Side-chain changes in a minibinder against a TusA family sulfurtransferase

The target is a bacterial sulfurtransferase of the TusA family.

Target sequence: MSSKDQTDSVKTAPSPSVEAATLVPDVRLDAGLSGCGELTLLIFQAMKQLAPGQTLEVLAYDLAASVDIPAWCRQTRNSLLITDLATRPQRFVIQKQR

Starting binder sequence: SREELERQVANAFRMFGEFDKEIKRLLRNSESPADKRLLRKLYRLLMRARKALEEVEEKDVADAMITINGFFRKLGLILAKIAARQ

Computed backbone of the complex, before any changes:
Amino acid sequence: MSSKDQTDSVKTAPSPSVEAATLVPDVRLDAGLSGCGELTLLIFQAMKQLAPGQTLEVLAYDLAASVDIPAWCRQTRNSLLITDLATRPQRFVIQKQR
Amino acid sequence: SREELERQVANAFRMFGEFDKEIKRLLRNSESPADKRLLRKLYRLLMRARKALEEVEEKDVADAMITINGFFRKLGLILAKIAARQ
């Protein structure tokens, strides 16, 4: 009869499978053709919204991404978990450390 | 050190002012529609980066400076190329 006020979601579907959960980042940033320094600004702004341990997926067409993103991660002490340069766009997954 | 980071932030605001002037100068001198579109995009990015630093919380200042210094390097190279074409 009553179908309401389950605040924690009757619509919480079954959790994604463990494999799907490990492949699904917490936030996705499609940077497109962002260049001219915009890419790392977008990454910085997206990473601010994450808690430690959360992950950001970045999709980038800018050829400089393969140099700029790893350098940014090293300098900011965040973990670069995935670097996939074989696809277009290129794919990176960054884990926030602090 | 905290004092060194504060000095970097102060220098960054000075650099924002210098790049503001240079982009405006290049816009005034440009006859290339493509370069004008690029310069306007760079100006918007400059303002977004400045705002990000103005609003940054203390815990994020070091990462913001890393990000902004990287942006300054790329911006300087692009503006030099545009200037060389004028």
């Amino acid at each position: 009869m009553s179908s309401k006020d389950q605040t924690d979601s009757v619509k919480t579907a079954p959790s994604p499978s463990v494999e799907a959960a490990t492949l699904v980042p917490d936030v996705r940033l499609d940077a497109g053709l962002s260049g001219c320094g915009e890419l790392t600004l977008l990454i910085f702004q997206a990473m601010k919204q994450l808690a430690p341990g959360q992950t950001l997926e970045v999709l980038a067409y800018d050829l400089a991404a393969s140099v700029d993103i790893p350098a940014w991660c090293r300098q900011t002490r965040n973990s670069l978990l995935i670097t996939d340069l074989a696809t277009r766009p290129q794919r990176f997954v960054i884990q926030k450390q602090r | 050190s905290r004092e060194e980071l504060e000095r970097q932030v102060a220098n960054a605001f000075r650099m924002f002012g210098e790049f503001d002037k240079e982009i405006k100068r290049l816009l005034r001198n440009s006859e290339s529609p493509a370069d004008k579109r690029l310069l306007r995009k760079l100006y918007r990015l400059l303002m977004r980066a400045r705002k990000a630093l103005e609003e940054v919380e203390e815990k994020d200042v070091a990462d913001a400076m890393i990000t902004i210094n990287g942006f300054f390097r790329k911006l300087g190279l692009i503006l030099a190329k545009i200037a060389a074409r004028q």

All structures and outcomes described here come from computed predictions, not from measurements.

The first candidate carries L42F, in the binder's second helix. It seems, in the prediction, to bind far less strongly than the starting design, which remains the template for further changes. Binder Leu42 rests against target Cys36, whereas the phenylalanine variant has no reliably modelled binding mode. The rigid ring may be too bulky for this site.

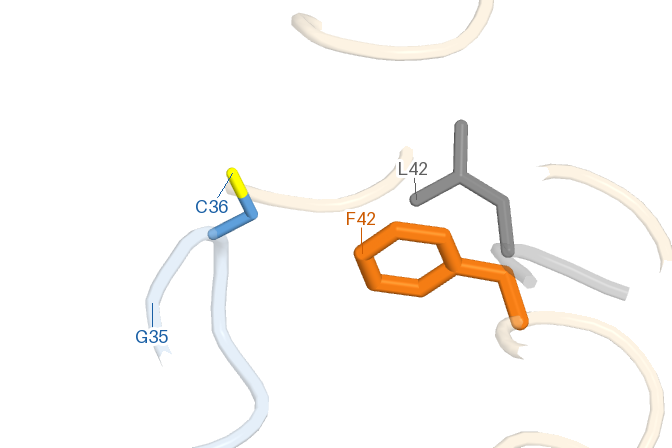
L42F near target Gly35 and Cys36, with the old side chain in gray, the new one in orange and target residues in blue. Only one of the repeated predictions is pictured each time, with dashes for its possible hydrogen bonds; the text goes by what most predictions agree on, which may be fewer bonds.

K59E, in the third helix, appears to improve predicted binding, and this candidate becomes the template. Neither side chain keeps a steady contact with the target. Elsewhere, binder Lys74 gains contact with target Gly37, and binder Asp60 loses contact with target Lys48. The charge reversal may act indirectly, but the contacts do not explain the gain.

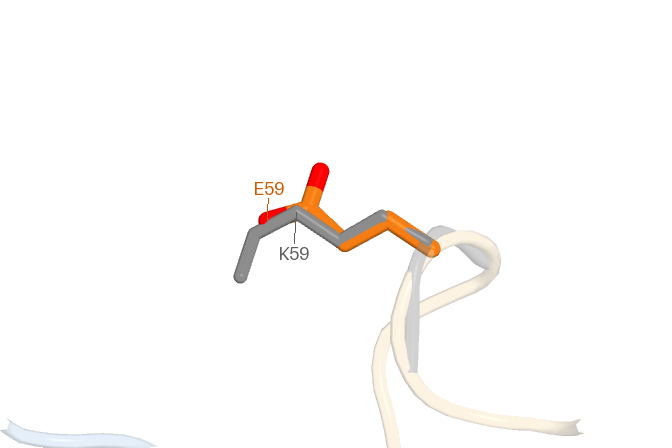
K59E, with no target residue near enough to be drawn.

For the candidate combining L45G and D60L, the forecast is much weaker binding, and the template stands. Binder Leu45, in the second helix, meets target Glu38, and binder Asp60, in the third, meets target Phe44. With both replaced, no dependable complex emerges. Glycine removes a side chain and tends to loosen helices, while leucine removes a charge, so either could be responsible.

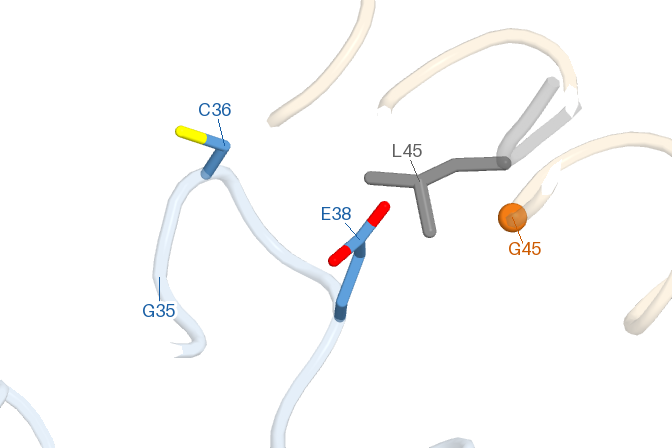
L45G near target Gly35, Cys36 and Glu38.

It seems that the L45F candidate, as modelled, binds about as strongly as the template, and it is not adopted. The ring keeps leucine's contact with target Glu38 and also touches Cys36, but binder Lys74 loses its packing against target Cys36 and Gly37. The gains and losses may cancel.

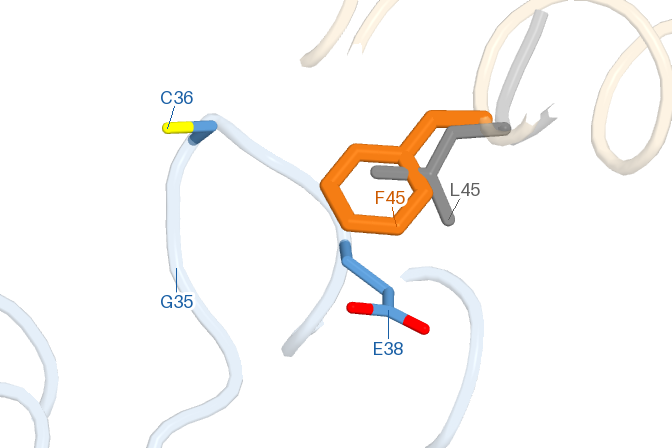
L45F beside target Gly35, Cys36 and Glu38.

L42S appears to impair predicted binding severely and is discarded. With small, polar serine replacing the leucine that touches target Cys36, the binder's placement becomes uncertain. Since phenylalanine also fares badly, this position probably depends on both the nonpolar character and the shape of leucine.

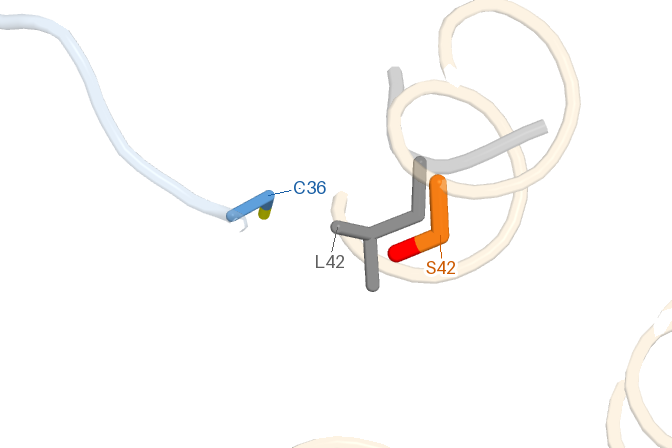
L42S beside target Cys36.

With F71H, in the third helix, the computed result is poorer binding, so phenylalanine stays. Binder Phe71 lies against target Gly37, but histidine makes no lasting contact and the binder docks differently. A smaller, more polar ring may cover the glycine backbone less well.

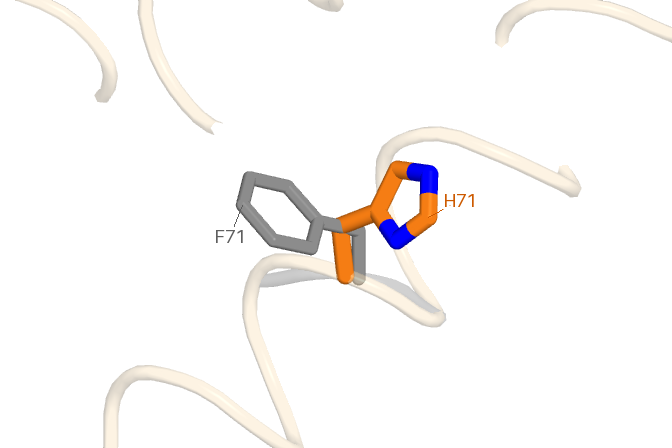
F71H, with the old binder laid onto the new pose and no target residue near enough to be drawn.

The D63L candidate seems, by prediction, to bind far less strongly than the template and is dropped. Binder Asp63, in the third helix, contacts target Phe44 and Thr76, while the leucine variant finds no convincing fit. Despite the aromatic neighbor, aspartate's charge or polarity may matter here.

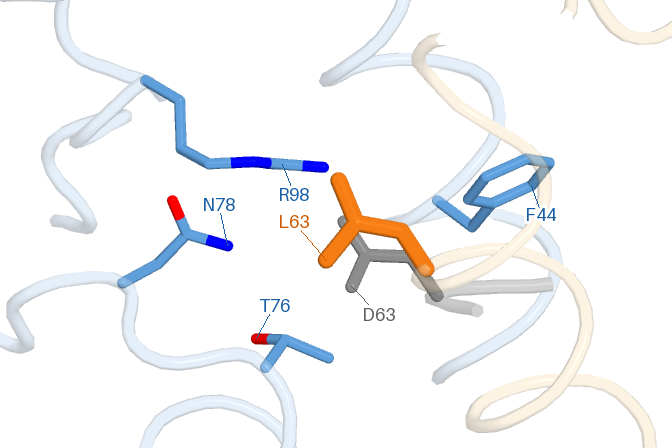
D63L among target Phe44, Thr76, Asn78 and Arg98.

A64L appears to strengthen predicted binding and enters the template. Both alanine and leucine contact target Phe44 from the third helix, but the larger aliphatic side chain plausibly covers more of that nonpolar ring.

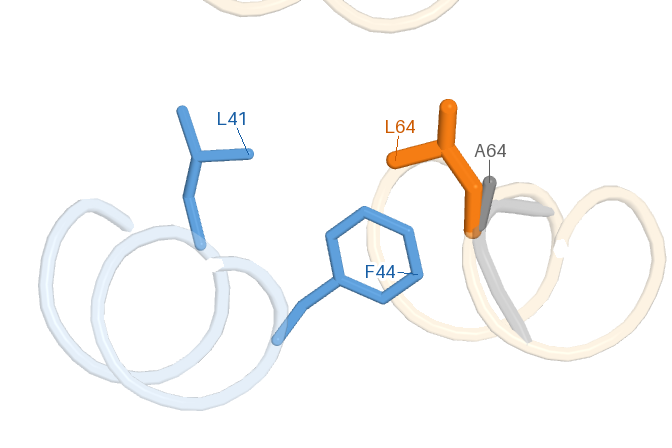
A64L beside target Leu41 and Phe44.

For L64W, the expectation is much weaker binding, and leucine stays. Where leucine sits against target Phe44, tryptophan leaves the complex without a well-defined arrangement. The three residues tried suggest a limited space that rewards filling but cannot hold an indole ring.

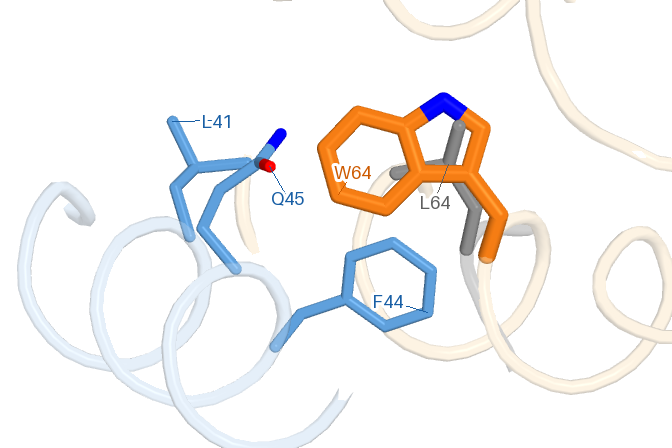
L64W near target Leu41, Phe44 and Gln45.

The I78M candidate seems, as computed, to bind about as strongly as the template, which keeps isoleucine. Both side chains touch target Cys36 from late in the third helix. This contact apparently accepts either a branched or a flexible nonpolar group.

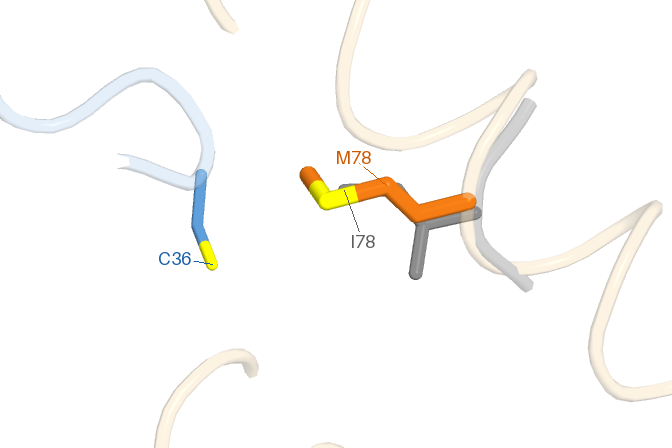
I78M beside target Cys36.

T67M appears to impair predicted binding greatly and is set aside. From the third helix, binder Thr67 nestles against target Thr40, Leu41 and Phe44 and forms a hydrogen bond with target Trp72. The methionine variant cannot be placed with confidence. Longer and lacking a hydroxyl, methionine may both crowd the site and forfeit the bond.

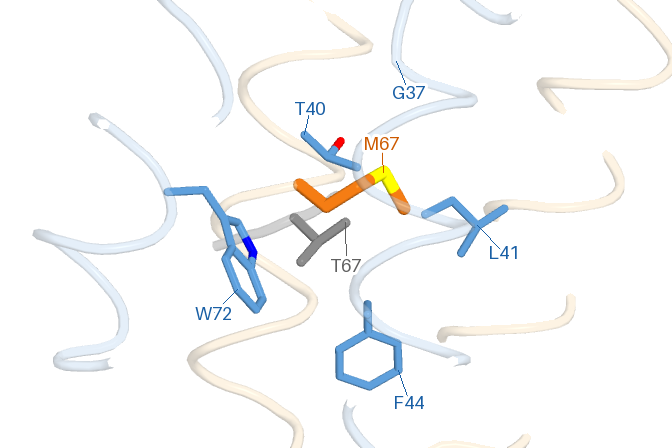
T67M among target Gly37, Thr40, Leu41, Phe44 and Trp72.

When L45F is paired with F71Y, the prediction is weaker binding, and neither is kept. Binder Phe45 adds target Gly37 and Leu41 to leucine's contact with Glu38, while binder Tyr71 still meets target Gly37. Because L45F alone is about neutral on an earlier template, suspicion falls on tyrosine's hydroxyl or on crowding between the rings, but F71Y is not tested alone.

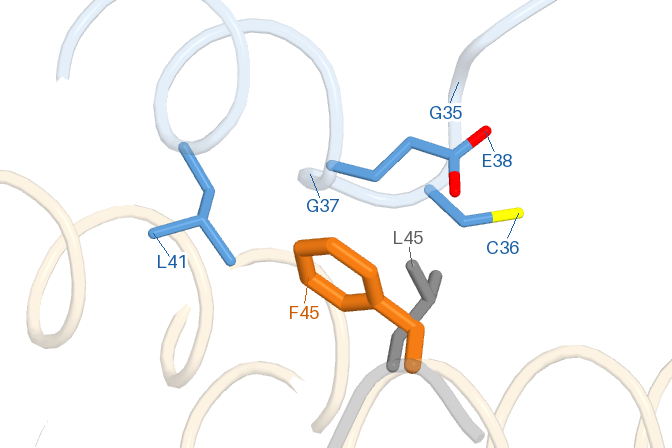
L45F near target Gly35, Cys36, Gly37, Glu38 and Leu41.

It seems that the T67I candidate, as modelled, binds far less strongly than the template, which is retained. Threonine's contacts give way to an uncertain placement of the binder. Isoleucine preserves the branching but, like methionine, adds bulk and lacks the hydroxyl, suggesting that small size, the bond to target Trp72, or both are needed.

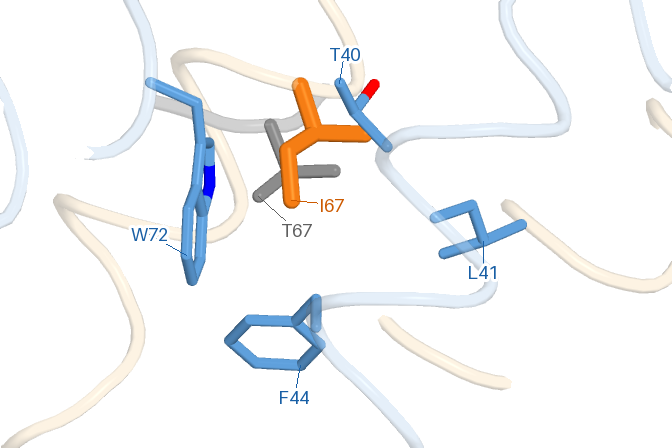
T67I among target Thr40, Leu41, Phe44 and Trp72.

G76K appears to improve predicted binding and joins the template. Neither residue holds a steady contact with the target, so the interface offers no explanation. Replacing a flexible glycine may stabilize the third helix.

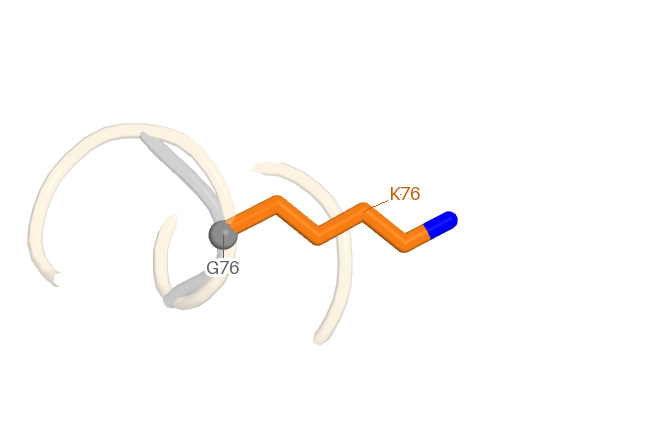
G76K, with no target residue near enough to be drawn.

With L38Q, in the second helix, computed binding is about the same, and leucine remains. Both residues only graze target Cys36, which may explain the tolerance. Binder Lys74 gains a contact with that cysteine, without evident benefit.

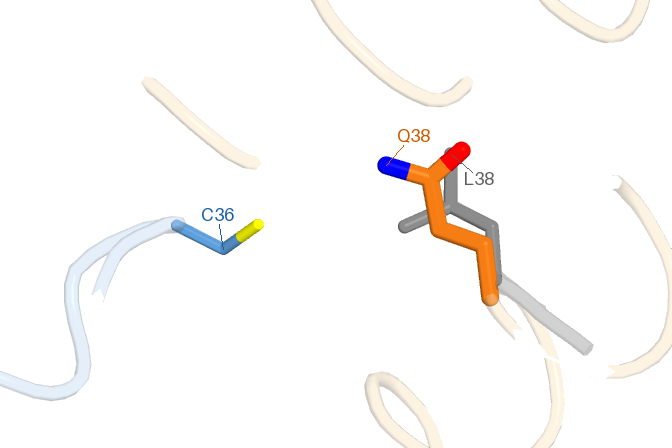
L38Q near target Cys36.

The candidate combining A49F and V56I seems, by prediction, to bind more strongly than the template and replaces it. Binder Ala49, in the second helix, and Val56, in a loop, merely brush target Leu41 and Phe44 respectively, whereas their larger replacements pack against them. Binder Leu45 also reaches target Cys36, and binder Arg48 gains packing with target Glu38 and Leu41, while binder Thr67 and Phe71 lose touch with target Leu41 and Gly37 respectively. Fuller nonpolar coverage probably helps, though neither change can be credited alone.

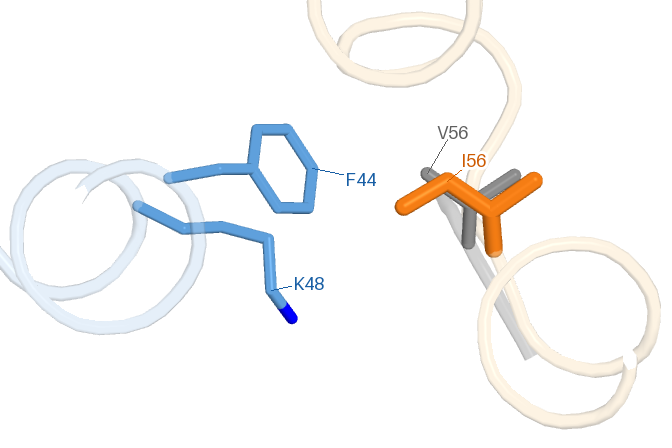
V56I near target Phe44 and Lys48.

This candidate is the best overall. It carries A49F, V56I, K59E, A64L and G76K, has a confidently modelled interface, and is predicted to bind far better than the starting design.

Final binder sequence: SREELERQVANAFRMFGEFDKEIKRLLRNSESPADKRLLRKLYRLLMRFRKALEEIEEEDVADLMITINGFFRKLKLILAKIAARQ

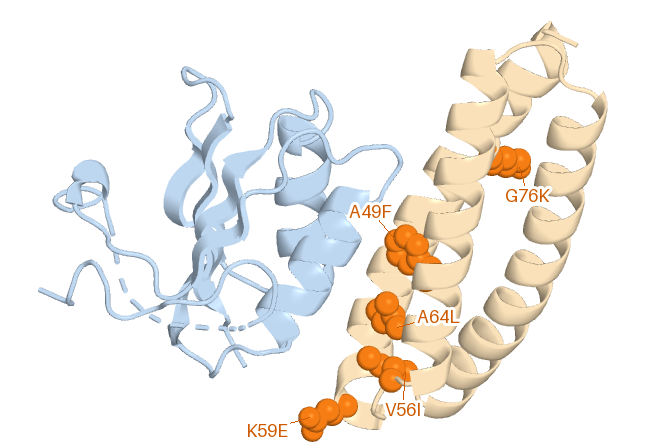
The final complex, with the target in pale blue, the binder in pale orange and side chains that differ from the start as orange spheres.

The predictions favor a binder that covers target Leu41 and Phe44 with nonpolar side chains, here Phe49, Ile56 and Leu64, and surrounds target Cys36 with its own Leu42, Leu45 and Ile78. They favor keeping binder Asp63 against target Phe44 and Thr76, binder Thr67 hydrogen-bonded to target Trp72, and phenylalanine at binder position 71. Salt bridges from binder Arg48 and Lys74 to target Glu38 and Asp68 respectively appear in both the starting and final models, though no candidate tests them. Binder Glu59 and Lys76 are preferred despite having no lasting contact with the target. In the binder, the predictions disfavor phenylalanine or serine at 42, leucine at 63, tryptophan at 64, larger nonpolar residues at 67 and histidine at 71.